Reading a Glycine-Rich Turn: Notes on a Nanobody Against an IclR-Type Domain

The residue to notice first on this target is an aspartate with a glycine on either side, held out on a turn between two strands. It offers a negative charge, and its flexible neighbors leave the backbone unusually exposed. The target is the HTH iclR-type domain-containing protein from Sphingomonas, and the sequence used may be one domain of it. Domains of this family are found in bacterial transcription regulators, where they bind DNA.

The binder was a nanobody, a single antibody domain that usually meets its target through three loops, CDR1, CDR2 and CDR3. Every structure and every outcome below was computed, and nothing was measured at the bench. Residues are numbered straight along each chain, not by an antibody scheme.

Target sequence: MLPKELFAEPGWDLLLELFVADSNGHRLTARDVSDRANIPPTVLSRWLIHLTEIGFIVGDGDGNLDDLLTLSGKALDSIESVMSKANDLREAVS
Starting nanobody: QVQLVESGGGSVQAGGSLRLSCAASGKTDIIKTLGWFRQAPGKEREGVAALKTRSGGTYYADSVKGRFTVSLDNAKNTVYLQMNSLKPEDTALYYCAAKLWQIYGPLDPEGYNYWGQGTQVTVSA

The aspartate is D62, between G61 and G63. Near it lie helix residues, among them the nonpolar L44, L48 and I49 and the acidic E53. Each mutant below was compared with the reference, meaning the best design so far. The starting complex was predicted too uncertainly for its contacts to be read.

The first change was I30T, in CDR1, which put a small polar side chain in place of a larger nonpolar one. What I30 touched could not be said. The I30T mutant was predicted to bind the target worse, so the reference stayed as it was. The mutant's pose was equally unclear, so the contacts did not explain the result.

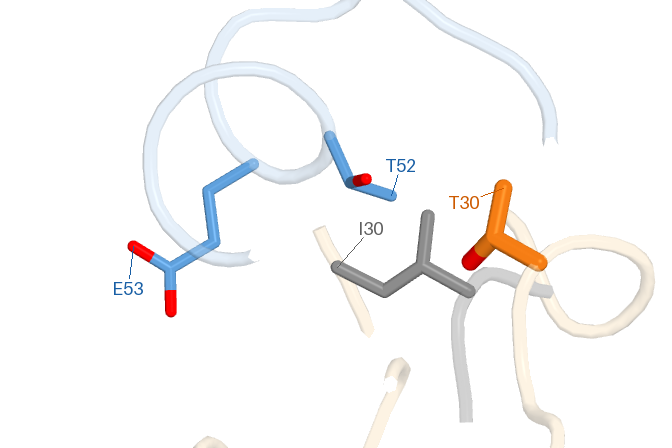
Close-up of I30T, with the old side chain in gray, the new one in orange, and target residues T52 and E53 in blue. These views use one predicted model apiece and draw its polar contacts as dashes; the description keeps to bonds found in a majority of the models.

The next mutant carried two changes, R54V in CDR2 and Q102N in CDR3. The old contacts were again unreadable. Relative to the reference, the pair was predicted to make a better binder, and both changes were carried forward. V54 now packed against G61. The N102 side chain hydrogen-bonded to the backbone of D62, and its own backbone paired with that of G63. A short polar side chain probably suited the exposed backbone of the turn, but the pair could not show which change mattered more.

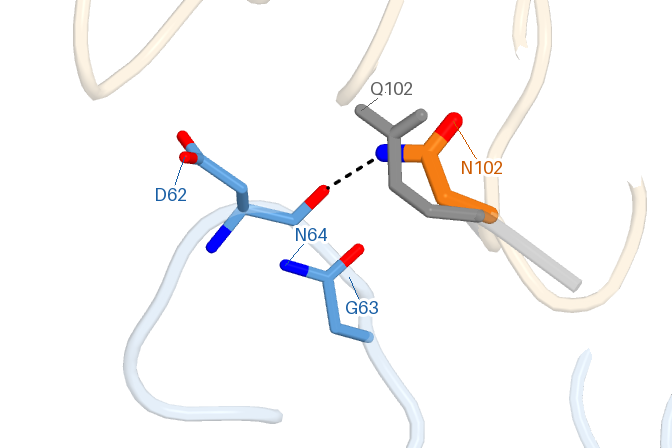
Close-up of Q102N, with target residues D62, G63 and N64 drawn.

W101L and Y104E, both in CDR3, were then tried together. In the reference, W101 packed on L48, I49, G59, G63, D67 and L69, and hydrogen-bonded to T52 and to the backbone of L48. Y104 packed on T42. Predicted call for the pair: reduced binding. The reference was kept. No trustworthy pose remained for either new residue. Leucine has less surface than tryptophan and cannot hydrogen-bond through its side chain, which may account for part of the loss, though the two changes were not separated.

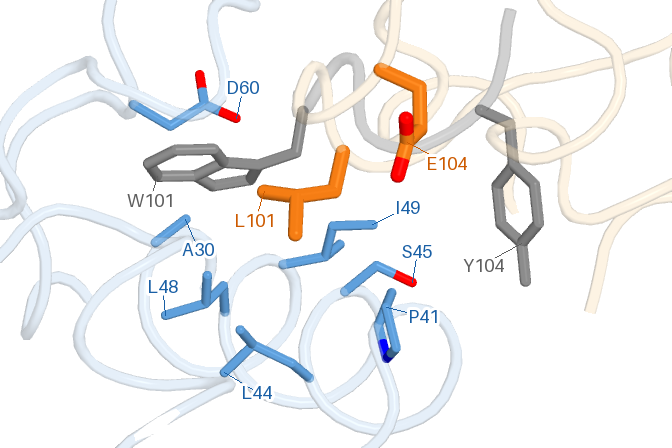
Close-up of W101L and Y104E, with target residues A30, P41, L44, S45, L48, I49 and D60 drawn.

L100H came next, also in CDR3. L100 had rested against I49, T52 and E53. Predicted affinity for the L100H mutant went down, and the change was dropped. The histidine's contacts could not be placed with confidence. A likely reason is that a more polar ring was a poor replacement for leucine beside I49.

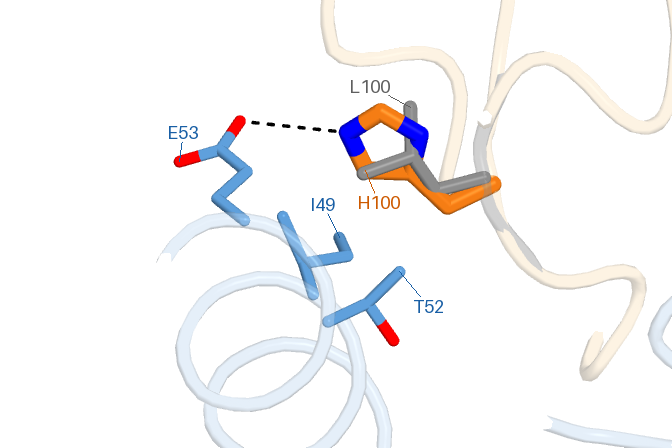
Close-up of L100H, with target residues I49, T52 and E53 drawn.

Another paired mutant joined I30F in CDR1 to Y114H in CDR3. I30 had packed on T52 and E53, and Y114 had hydrogen-bonded to E53. The I30F, Y114H mutant was predicted to bind worse, and the reference stood. Neither new side chain had a readable position. Losing the tyrosine's hydroxyl next to E53 may have hurt, but this mutant alone could not divide the blame.

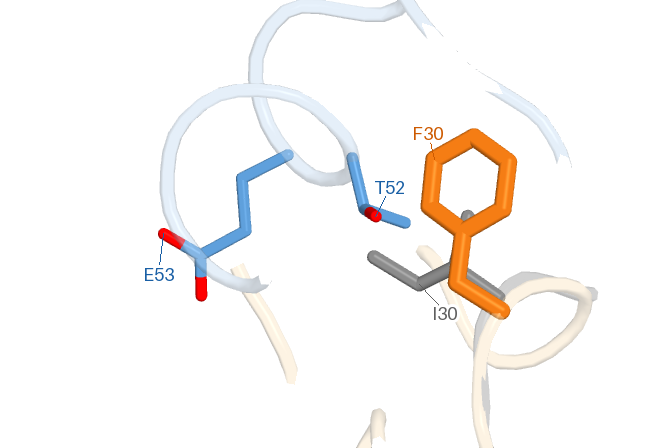
Close-up of I30F, with target residues T52 and E53 drawn.

I103F enlarged a nonpolar side chain in CDR3. I103 had packed on P41, S45 and L65. Relative to the reference, the change was predicted to make a better binder, and F103 was carried forward. The phenylalanine reached L44, S45, L48, N64 and L65, though contact with P41 was no longer seen. Elsewhere, K32 gained contact with G61 and I30 lost E53. The larger aromatic surface probably covered more of this mostly nonpolar patch.

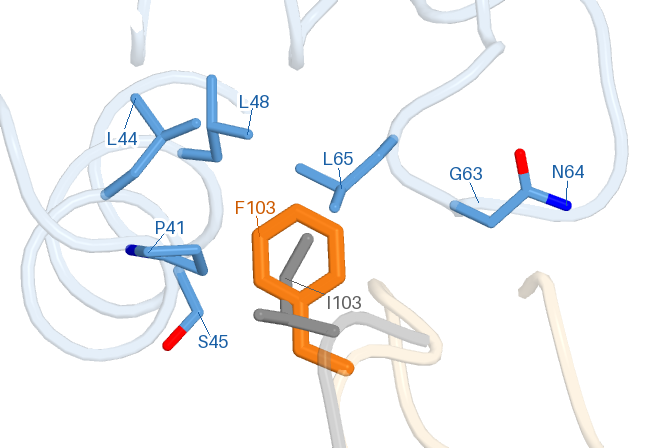
Close-up of I103F, with target residues P41, L44, S45, L48, G63, N64 and L65 drawn.

N102R returned to the turn. N102 was still bonded to the backbone of D62 through its side chain and to the backbone of G63 through its own backbone. Predicted call: binding strongly reduced. The reference was kept. The arginine had no dependable placement. Its positive charge might have been expected to suit D62, so the result suggests that size mattered more here than charge.

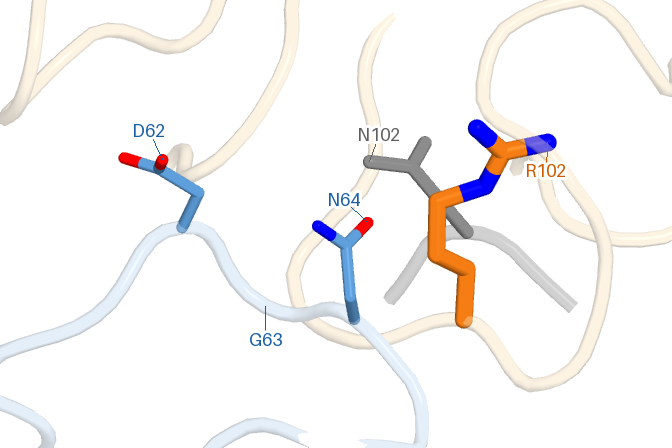
Close-up of N102R, with target residues D62, G63 and N64 drawn.

Y114F removed only a hydroxyl group from the CDR3 tyrosine that hydrogen-bonded to E53. Predicted affinity for the Y114F mutant went down by a large margin, and the tyrosine stayed. The ring was retained, yet no confident contact was left. The natural inference is that the hydroxyl's bond to E53 was important.

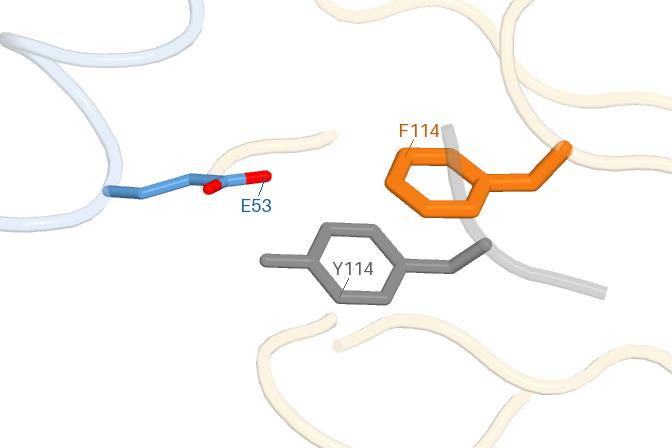
Close-up of Y114F, with target residue E53 drawn.

K52L, in CDR2, swapped a positive side chain for a nonpolar one. K52 had packed on D62. The K52L mutant was predicted to bind the target better, and L52 joined the reference. L52 also packed on D62, so the listed contacts did not explain the gain. Simple charge attraction would have favored the lysine.

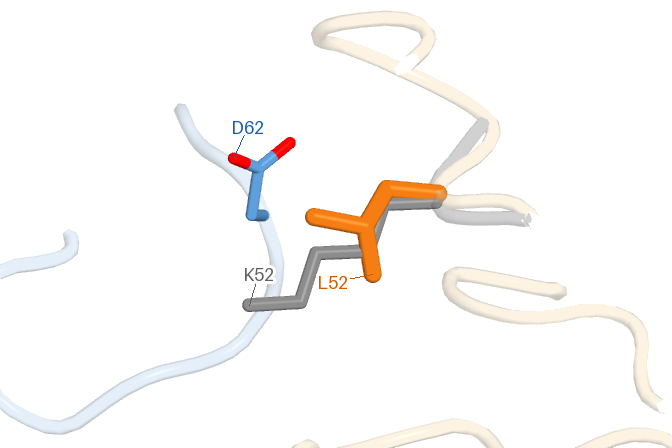
Close-up of K52L, with target residue D62 drawn.

V54R tested CDR2 position 54 on its own. V54 packed on G61. Relative to the reference, V54R was predicted to make a poorer binder, so valine was kept. R54 still touched G61, but F103 lost its contacts with L44 and N64. The long charged side chain may have disturbed the fit nearby.

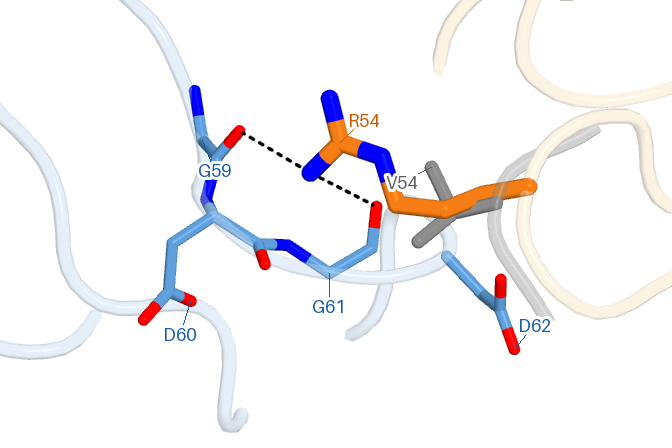
Close-up of V54R, with target residues G59, D60, G61 and D62 drawn.

K32R in CDR1 and N113R in CDR3 were made together. K32 hydrogen-bonded to the backbone of G59 and G61, packed on D62 and G63, and formed a salt bridge with D67. N113 packed on I49. Predicted call: enhanced binding. Both arginines were carried forward. R32 kept the backbone bonds and the packing, but not the salt bridge. R113 still packed on I49 and added a salt bridge with E53, while F103 regained P41. The new pairing of opposite charges at E53 is a plausible source of the gain, though the changes were not tested apart.

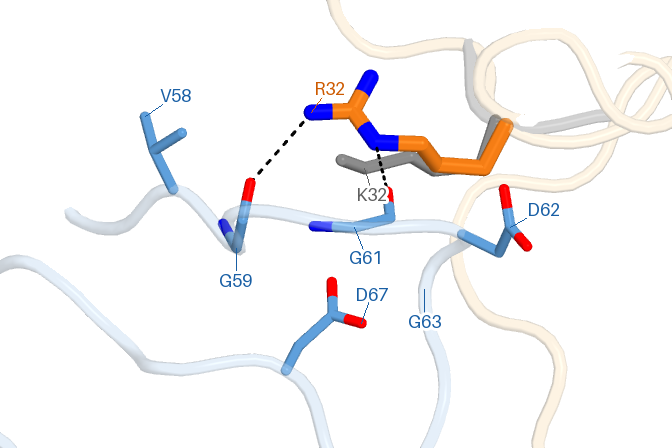
Close-up of K32R, with target residues V58, G59, G61, D62, G63 and D67 drawn.

S55T added one methyl group in CDR2. S55 hydrogen-bonded to D62 through both its backbone and its side chain. Predicted affinity for the S55T mutant went down, and serine was kept. Threonine held both bonds and also packed on D62, but F103 lost P41. The extra bulk may have shifted the fit slightly.

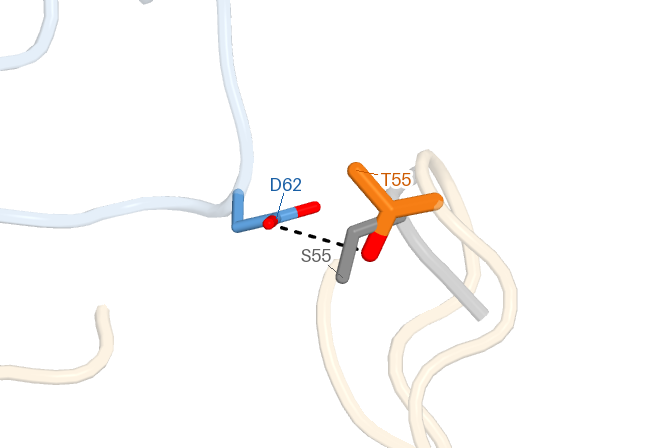
Close-up of S55T, with target residue D62 drawn.

L52R in CDR2 was combined with F103I in CDR3. L52 packed on D62, while F103 packed on P41, L44, S45, L48, N64 and L65. The L52R, F103I mutant was predicted to bind worse, and the reference stood. R52 still packed on D62, but I103 kept only S45 and L65. N102 gained contacts with G63 and N64, evidently not enough to compensate. The smaller side chain at 103 probably left the patch less covered, although L52R may have contributed.

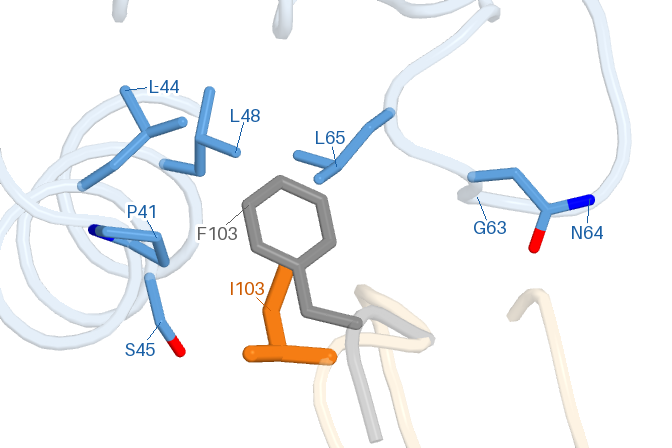
Close-up of F103I, with target residues P41, L44, S45, L48, G63, N64 and L65 drawn.

L100F put an aromatic ring where L100 packed on T52. Relative to the reference, it was predicted to make a much poorer binder, and leucine stayed. F100 touched both T52 and E53, while F103 lost P41. More contact at one position did not mean a better binder; the ring was perhaps too large for its surroundings.

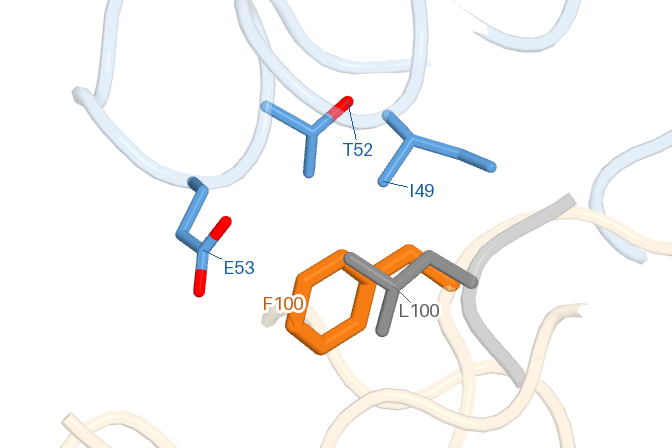
Close-up of L100F, with target residues I49, T52 and E53 drawn.

L100Y and R113A, both in CDR3, followed as a pair. L100 packed on T52; R113 packed on I49 and formed the salt bridge with E53. Predicted call: binding strongly reduced. The reference was kept. Y100 packed on T52 and G59 and hydrogen-bonded to the backbone of G59, and E110 formed a salt bridge with the target's R46. Against that, A113 held no steady contact and N102 lost its bond to the backbone of D62. Losing the charge pairing at E53 probably contributed, but the pair left its share unknown.

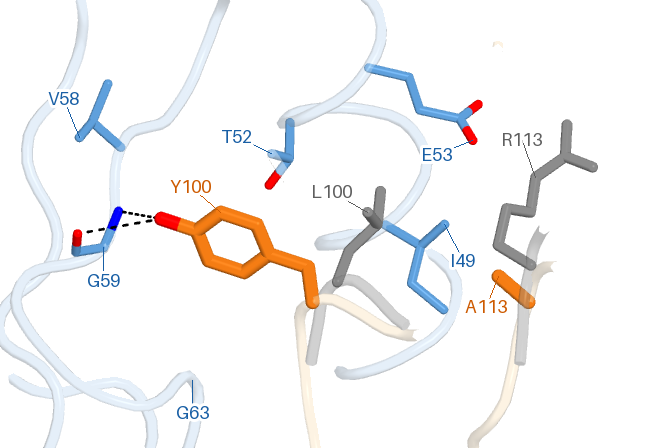
Close-up of L100Y and R113A, with target residues I49, T52, E53, V58, G59 and G63 drawn.

R32I in CDR1 was joined to L100G in CDR3. R32 hydrogen-bonded to the backbone of G59 and G61 and packed on D62 and G63; L100 packed on T52. Predicted affinity for this mutant fell sharply, and neither change was kept. No reliable contacts remained at either position. Isoleucine cannot make the arginine's hydrogen bonds, and glycine has no side chain to pack, so both changes may have cost something.

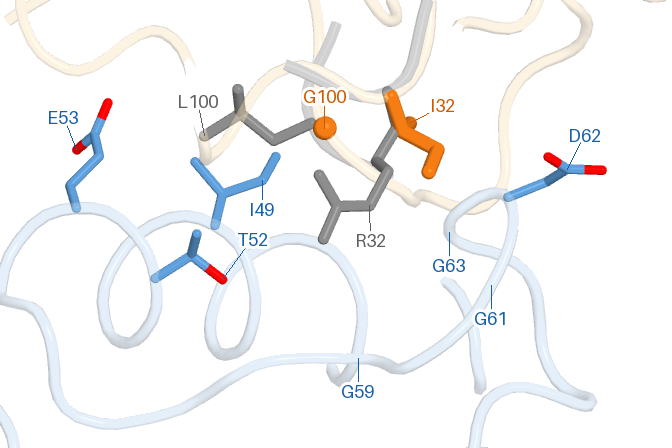
Close-up of R32I and L100G, with the variant laid onto the earlier design's pose and target residues I49, T52, E53, G59, G61, D62 and G63 drawn.

S55R placed a long positive side chain in CDR2 where S55 made its backbone and side-chain hydrogen bonds to D62. The S55R mutant was predicted to bind worse, and serine remained. R55 packed on D62 and formed a salt bridge with it, but the earlier hydrogen bonds were gone and L52 lost its contact with D62. The new charge pairing apparently did not repay those losses.

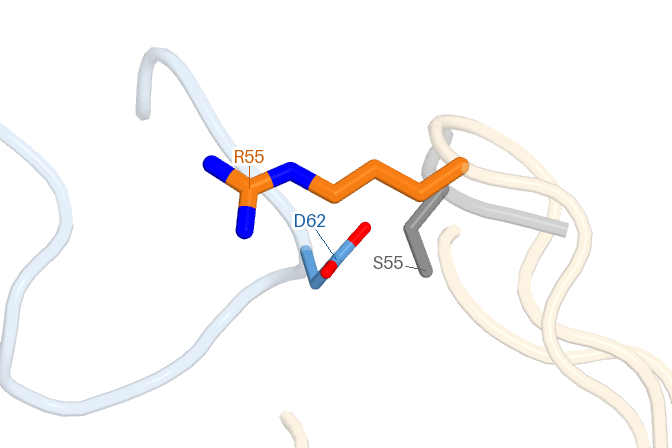
Close-up of S55R, with target residue D62 drawn.

Y114W exchanged one aromatic residue for a larger one at the CDR3 position that hydrogen-bonded to E53. Relative to the reference, it was predicted to make a much poorer binder, and tyrosine was kept. The tryptophan had no trustworthy pose. It lacks tyrosine's hydroxyl and is bulkier, and either could be the reason.

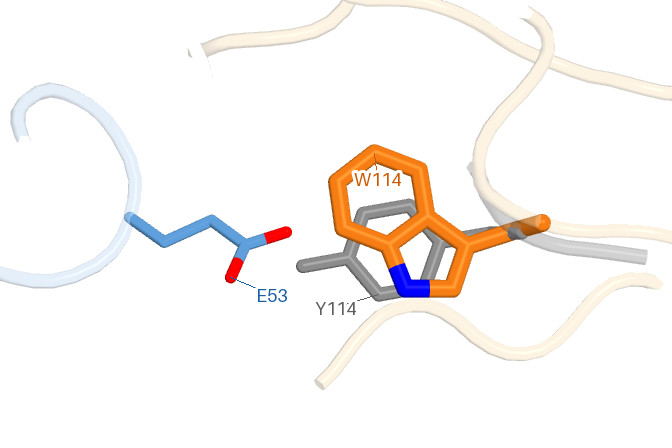
Close-up of Y114W, with target residue E53 drawn.

The best design overall was therefore the reference set by K32R and N113R, which also carried R54V, Q102N, I103F and K52L. It was predicted to bind far better than the start, with moderate confidence in its interface.

Final nanobody: QVQLVESGGGSVQAGGSLRLSCAASGKTDIIRTLGWFRQAPGKEREGVAALLTVSGGTYYADSVKGRFTVSLDNAKNTVYLQMNSLKPEDTALYYCAAKLWNFYGPLDPEGYRYWGQGTQVTVSA

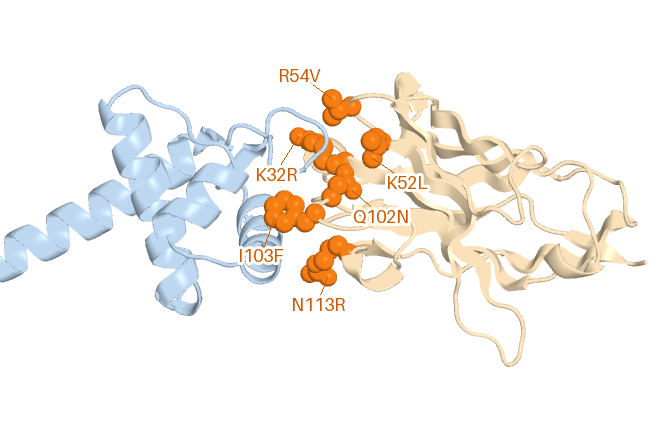
The whole final complex, with the target in pale blue, the binder in pale orange, and the side chains that differ from the start as orange spheres.

What, then, does this target want from a binder? At the turn, the predictions favor small, fitted polar groups: asparagine at 102 and serine at 55, where even a methyl group was unwelcome. Arginine did poorly at both, despite the negative charge of D62. Valine at 54 and leucine at 52 were also favored, the latter for reasons the contacts left open. At 32, a side chain able to hydrogen-bond to the turn's backbone looks useful, though its loss was tested only alongside another change.

On the helix side, the predictions favor phenylalanine at 103 over isoleucine, to cover the patch around L44, L48 and L65. Leucine suits 100, where histidine and phenylalanine both fared worse alone. W101 has the broadest modelled contacts and seems worth keeping, but it was changed only together with Y104. Near E53, tyrosine at 114 is strongly favored, since neither phenylalanine nor tryptophan could stand in for it. Arginine at 113 is a reasonable partner for the same acid, with its separate contribution unproven. Isoleucine at 30 was preferred to threonine, though the reason stayed unclear.

The predictions advise against adding charge or bulk simply because an opposite charge or a new contact is within reach. Several such changes gained a contact and still lost predicted affinity.